# A minibinder against a TIGR02293-family antitoxin

The starting design was a helical minibinder of 90 residues, modelled in complex with the antitoxin component of a bacterial toxin-antitoxin system (TIGR02293 family).

Target sequence: MNVIEKVSADSLLGGQSVFPRSPRSGLEWVEVVRHGISSRALDAMLKSIGLSQAELAQALDIPERTLARRKREGVLSREESAKLLRLARVAARAAEVFDDLDLALAWLKTPVAALEDATPLSLVDTDIGTDSVMDTLGRIEHGVFA

Starting binder sequence: SLSKEMKENLKSFFSFLYKEIPTEDAKILNELAKKIVEIEGDEAEAELASALSKLKEEAKKNPDVRALTKLFFRKMSKESSVFKEGVDSV

Predicted structure:
Amino acid sequence: MNVIEKVSADSLLGGQSVFPRSPRSGLEWVEVVRHGISSRALDAMLKSIGLSQAELAQALDIPERTLARRKREGVLSREESAKLLRLARVAARAAEVFDDLDLALAWLKTPVAALEDATPLSLVDTDIGTDSVMDTLGRIEHGVFA
Amino acid sequence: SLSKEMKENLKSFFSFLYKEIPTEDAKILNELAKKIVEIEGDEAEAELASALSKLKEEAKKNPDVRALTKLFFRKMSKESSVFKEGVDSV
Repeated sequence: MNVIEKVSADSLLGGQSVFPRSPRSGLEWVEVVRHGISSRALDAMLKSIGLSQAELAQALDIPERTLARRKREGVLSREESAKLLRLARVAARAAEVFDDLDLALAWLKTPVAALEDATPLSLVDTDIGTDSVMDTLGRIEHGVFA
Repeated sequence: SLSKEMKENLKSFFSFLYKEIPTEDAKILNELAKKIVEIEGDEAEAELASALSKLKEEAKKNPDVRALTKLFFRKMSKESSVFKEGVDSV
């Protein structure tokens, strides 16, 4: 049995350095998003999933200069926070399915036949694209572990 | 030798692989898995070795196949040493 630390959305976003009290439920996450996630979560996400700032901006569909401004201001807007949490949830779900964060991250950057050769990362800039990625992860989970 | 459960897991995986990544190589692998379920002994083990070799070559060329192959080998390695070497080779 591999000893693998559990990967979660809050850990990818910086863990206790960003969330001194981890959100315990979906409703607590709603309030966190409505208030605005600390912009420190941006750098934590870059490190966690190995993206450049430009790649993160593209995946979030947020202009790079807007992200730079948010770093100076210290907090993301509600919409920016929702987009960042969405990406973190996809990455956490992929890590859960592949039971290996590095493999999951590589998959997120791979053209996937089931997604019409799009990379999963290129689709998570929308809710509908994210739904497609999450559906694919569900099929992988049940198809390989059936 | 190959258990019935292992043969069925192989068949299910290659069927899934072809459904998700419908290449000619995935089709061939799916057909090989169907044959392996129906045969026994040394012949089944030889066909398995051939199928795994082909799967590993496809995984090296296609990252989509590679991700699914690593996941499959990891699951199966807990049931048979045949797959343990595969996890490290992909």

The binder met the target mainly through its first and fourth helices. On helix 1, F13 and F16 lay against the target's helical stretch from R139 to V144, and E20 formed a salt bridge with target R139. Binder I21, in the following loop, rested on target A113. Along helix 4, D64 met the target loop at V112 and A113, while A67, L68 and L71 covered a hydrophobic surface formed by target F98, I140, V144 and F145. Binder K70, R74 and K75 reached target L103, D100 and F145, respectively.

All structures and binding effects described here were predicted computationally, with no experimental measurement. Each mutant was compared with the working design, meaning the best sequence up to that point.

## D64→E

Binder D64, on helix 4, sat against target V112 and hydrogen-bonded to the backbone of target A113. With glutamate in its place, the mutant ranked higher and became the working design. E64 kept the same interactions, while binder E20 lost its packing against target R139 but retained the salt bridge. The extra methylene may have let the carboxylate reach the loop more comfortably, although the contacts alone did not explain the gain.

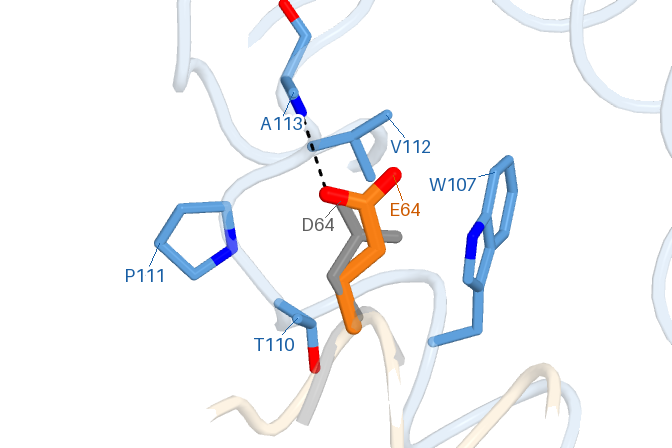
Binder D64→E, with the old side chain in gray, the new one in orange, and target W107, T110, P111, V112 and A113 in blue. The close-ups each come from a single predicted structure, whose polar contacts are dashed; the text follows the consensus of the predictions, so the two can differ.

## E20→H

Histidine replaced binder E20, the helix 1 acid paired with target R139. The predicted effect was strongly negative, and E20 was kept. H20 only grazed target V112, A113, A114 and T136, and the salt bridge was gone. A mostly neutral imidazole probably could not stand in for a negative charge beside the arginine.

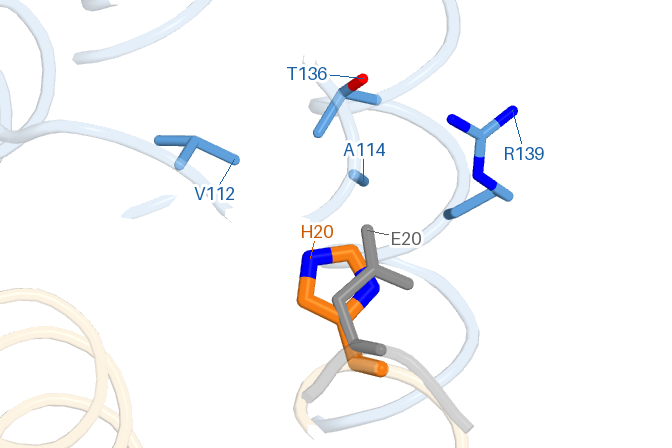
Binder E20→H with target V112, A114, T136 and R139.

## S50→K

Binder S50, on helix 3, had no lasting contact with the target. Changing it to lysine left the ranking about the same, so the serine stayed. The longer, charged side chain found no partner either, presumably because it lay too far from the interface.

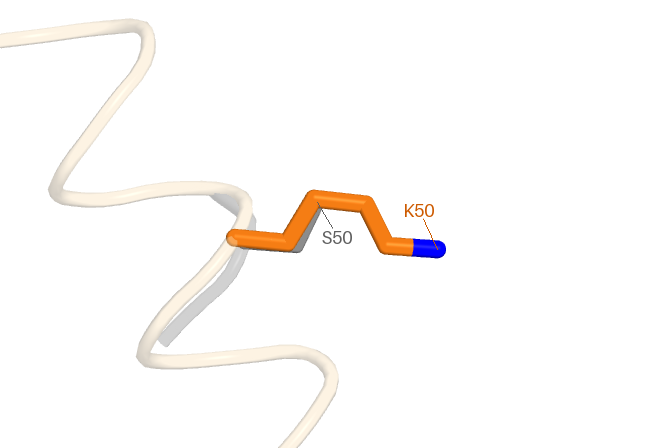
Binder S50→K, with no target residue near enough to be drawn.

## A67→L

In the working design, A67 on helix 4 only brushed target F98, L103 and W107. Substituting leucine had a positive predicted effect, and the mutation was carried forward alongside E64. L67 settled against target A106, W107 and T110. The larger aliphatic side chain likely filled space beside the tryptophan that a methyl group had left open, burying more nonpolar surface.

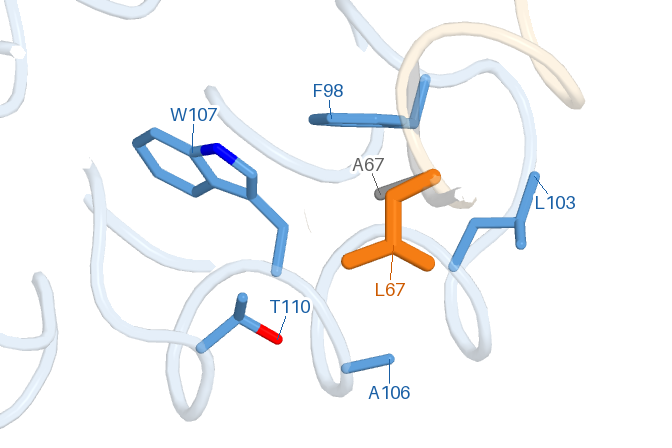
Binder A67→L among target F98, L103, A106, W107 and T110.

## T69→A

Although it belonged to helix 4, binder T69 made no consistent contact with the target. The alanine mutant ranked about level with the working design and was not adopted. A69 also stayed clear of the target, and alanine's general preference for helices brought no evident benefit.

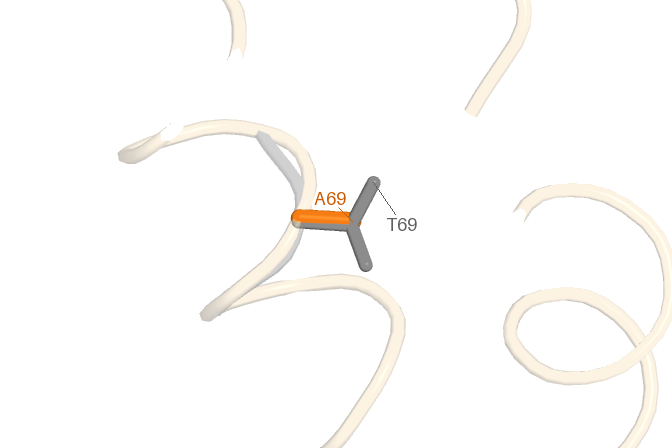
Binder T69→A, with no target residue within drawing range.

## S12→E

Binder S12, on helix 1, lightly touched target G143 and A146. The predicted effect of glutamate here was neutral, and serine was retained. E12 made the same glancing contacts, which suggested that the added charge had no partner at this edge of the interface.

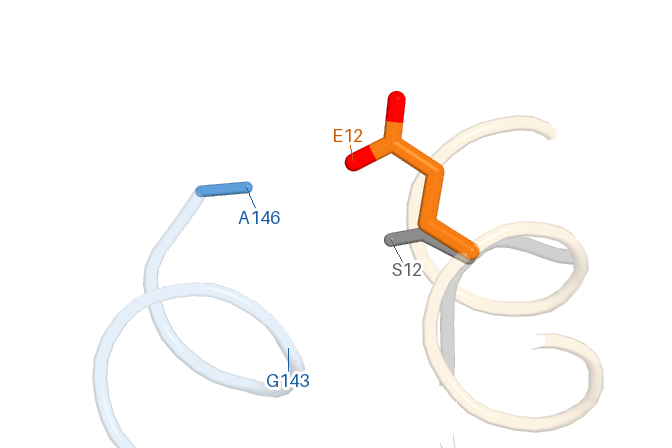
Binder S12→E beside target G143 and A146.

## S50→K with L67 present

Lysine was tried again at binder S50, which still lay away from the target in the design containing L67. The ranking was essentially unchanged, and the mutation was left out. As before, K50 formed no persistent contact, consistent with a position outside the binding surface.

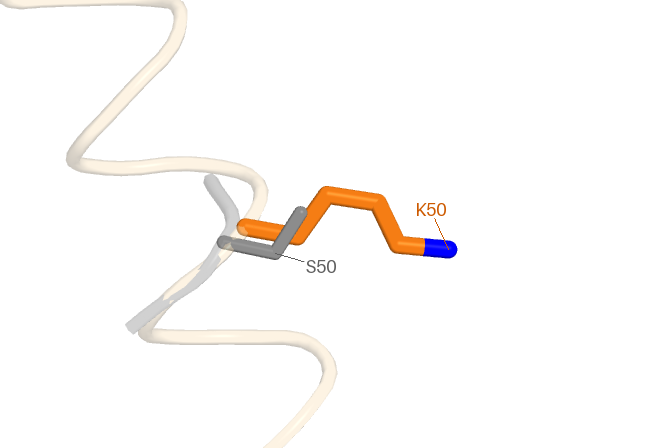
Binder S50→K, with no target residue close enough to appear.

## K11→E

This mutation reversed the charge of binder K11, a helix 1 residue with no regular target partner. The mutant ranked about the same, so K11 remained. E11 did not engage the target either, and the sign of the charge here seemed to matter little.

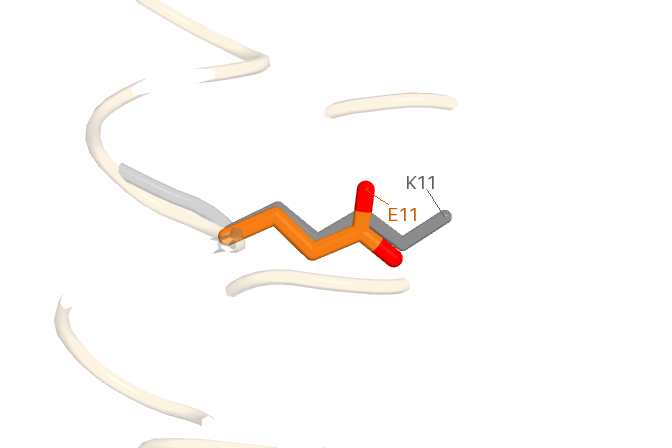
Binder K11→E, with no target residue near enough to show.

## S12→K

Binder S12, with its faint contacts to target G143 and A146, was next changed to lysine. The predicted effect was negligible, and the working design kept serine. K12 did lie against target H142 and hydrogen-bond to its backbone. The cost of ordering a flexible lysine and displacing water may have offset whatever these new interactions offered.

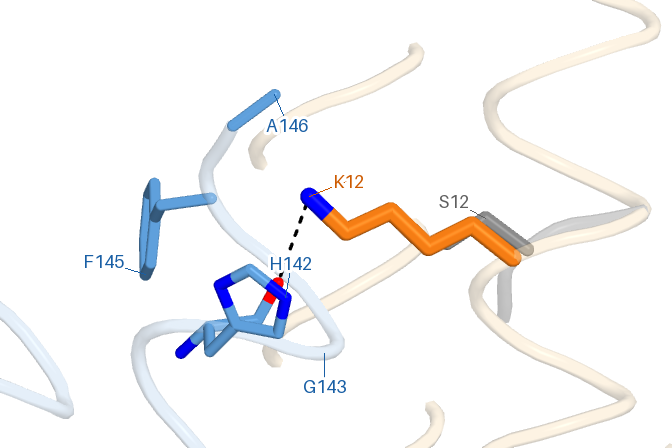
Binder S12→K near target H142, G143, F145 and A146.

## K75→Q

Glutamine replaced binder K75, which leaned from helix 4 onto target V144 and F145. The mutant ranked on a par with the working design and was set aside. Q75 kept the contact with F145 but not with V144. Both side chains can lay methylene groups against an aromatic ring, so the positive charge was probably dispensable.

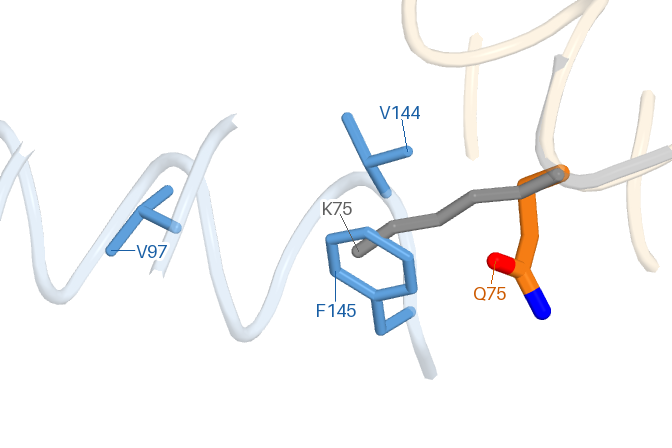
Binder K75→Q with target V97, V144 and F145.

## L67→V

Binder L67, seated against target A106, W107 and T110, was shortened to valine. There was no appreciable predicted effect, and leucine stayed. V67 rested against target F98, L103 and W107, the residues that alanine had only skimmed. Leucine and valine thus used somewhat different parts of the patch, and their shared packing against W107 may explain why they fared alike.

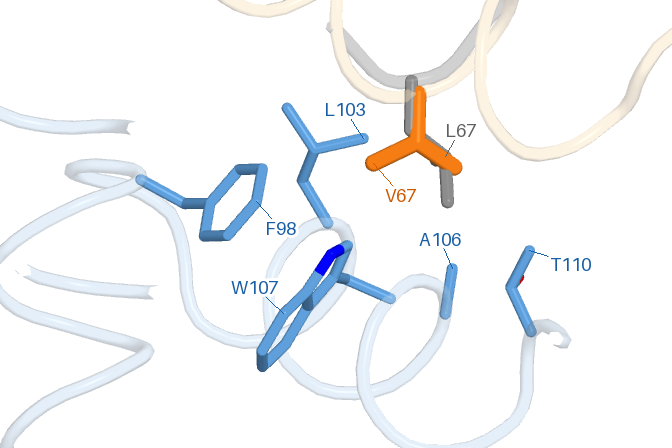
Binder L67→V among target F98, L103, A106, W107 and T110.

## E64→M

Binder E64, which contacted target V112 and hydrogen-bonded to the A113 backbone, was changed to methionine. This mutant ranked far lower and was discarded. M64 gave up both loop interactions and lay against target W107 instead. Nearby, binder L67 gained contact with target L103 and lost it with T110. Since aspartate and glutamate had both made the backbone hydrogen bond, its loss was a likely cause, though the altered packing may have contributed.

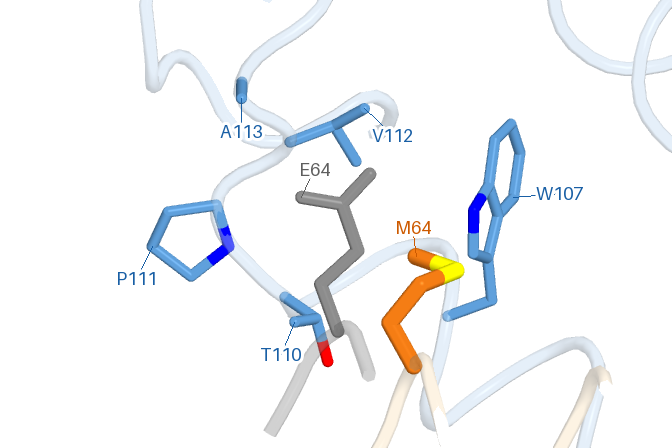
Binder E64→M with target W107, T110, P111, V112 and A113.

## F16→E

The ring of binder F16, on helix 1, covered target R139, I140 and G143. Replacing it with glutamate had a large negative predicted effect, so phenylalanine was retained. E16 still reached R139 and G143 but lost I140, and binder F13 lost its contact with target V144. Despite the nearby arginine, no new salt bridge appeared. The mutation probably removed hydrophobic packing while placing a charge where it was poorly solvated.

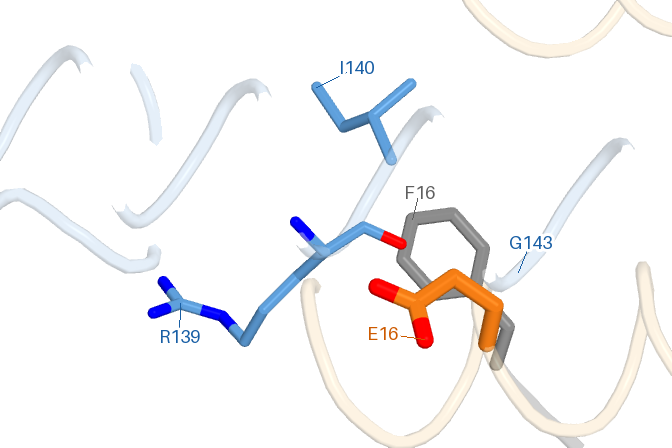
Binder F16→E against target R139, I140 and G143.

## E20→K

At this stage binder E20 both lay along target R139 and formed a salt bridge with it. With lysine substituted, the design ranked much lower, and the mutation was rejected. K20 put a positive charge close to the arginine, which most likely turned an attraction into a repulsion.

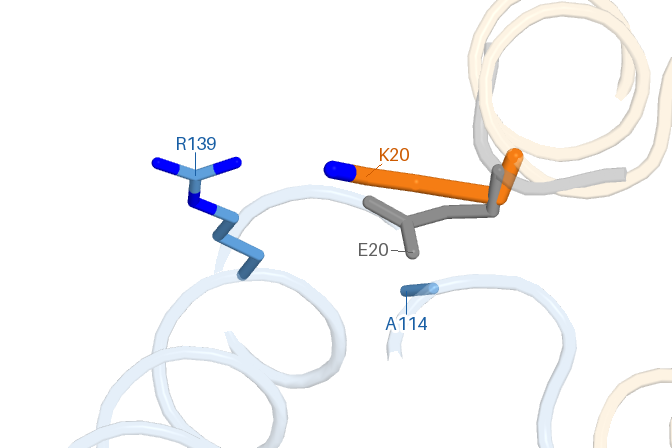
Binder E20→K beside target A114 and R139.

## E20→D

Binder E20, still paired with target R139, was then shortened to aspartate. The ranking scarcely moved, and glutamate stayed in the working design. D20 preserved the salt bridge and packing with R139 and also contacted target A114. Taken with the histidine and lysine mutants, this suggested that negative charge mattered more here than side-chain length.

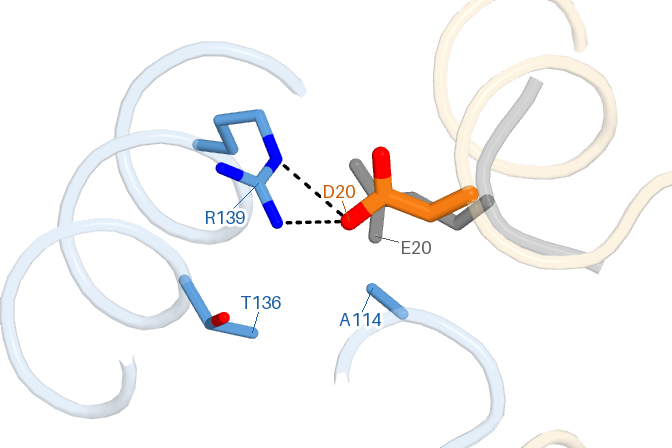
Binder E20→D with target A114, T136 and R139.

## R74→Q

Binder R74, on helix 4, formed a salt bridge with target D100 and rested against target L103. The predicted effect of glutamine was roughly neutral, and arginine was kept. Q74 lost the salt bridge and had only light contact with target F98, D100 and L103. The ion pair may have been exposed enough to water that it contributed little overall.

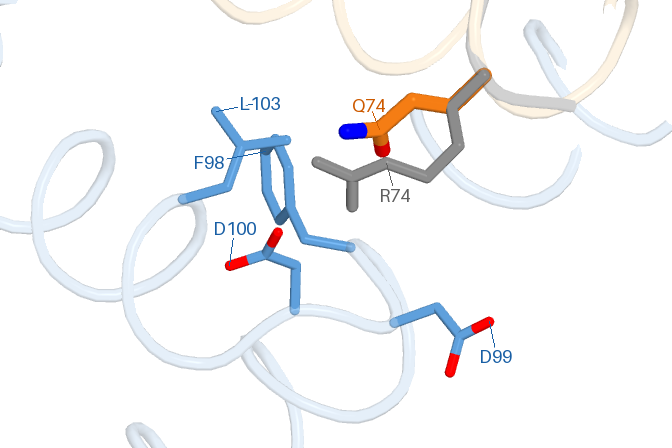
Binder R74→Q near target F98, D99, D100 and L103.

## The final design: D64→E/A67→L

The best design overall carried D64→E/A67→L. It ranked far higher than the starting design, and its interface was predicted with confidence.

Final binder sequence: SLSKEMKENLKSFFSFLYKEIPTEDAKILNELAKKIVEIEGDEAEAELASALSKLKEEAKKNPEVRLLTKLFFRKMSKESSVFKEGVDSV

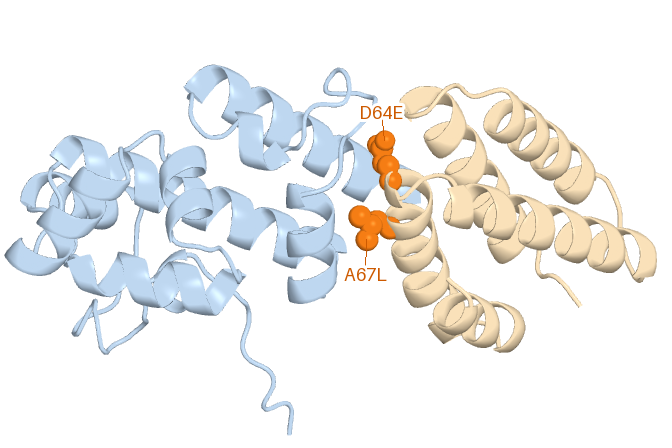
The whole final complex, with the target in pale blue, the binder in pale orange and the side chains changed by D64→E/A67→L as orange spheres.

## What the predictions favored

The predictions favored a hydrophobic face on helices 1 and 4, supported by well-placed acids. In the final model, binder F16 covered target R139, I140 and G143, and binder L68 also met I140. Binder F13, L71 and F72 gathered around target V144, with L71 extending to target F98, and binder I21 rested on target A113. Of these positions only 16 was varied, and there the aromatic ring was strongly preferred to glutamate. At binder position 67, beside target W107, leucine outranked alanine and valine did about as well as leucine.

Binder position 20 called for a negative charge opposite target R139, from either glutamate or aspartate. Position 64 favored a side chain able to hydrogen-bond to the target A113 backbone, with glutamate ahead of aspartate. The substitutions tried at binder positions 11, 12, 50, 69, 74 and 75 made little predicted difference, even when they added a hydrogen bond or removed a salt bridge. The changes to avoid, according to the predictions, were an acid at 16, histidine or lysine at 20, and methionine at 64.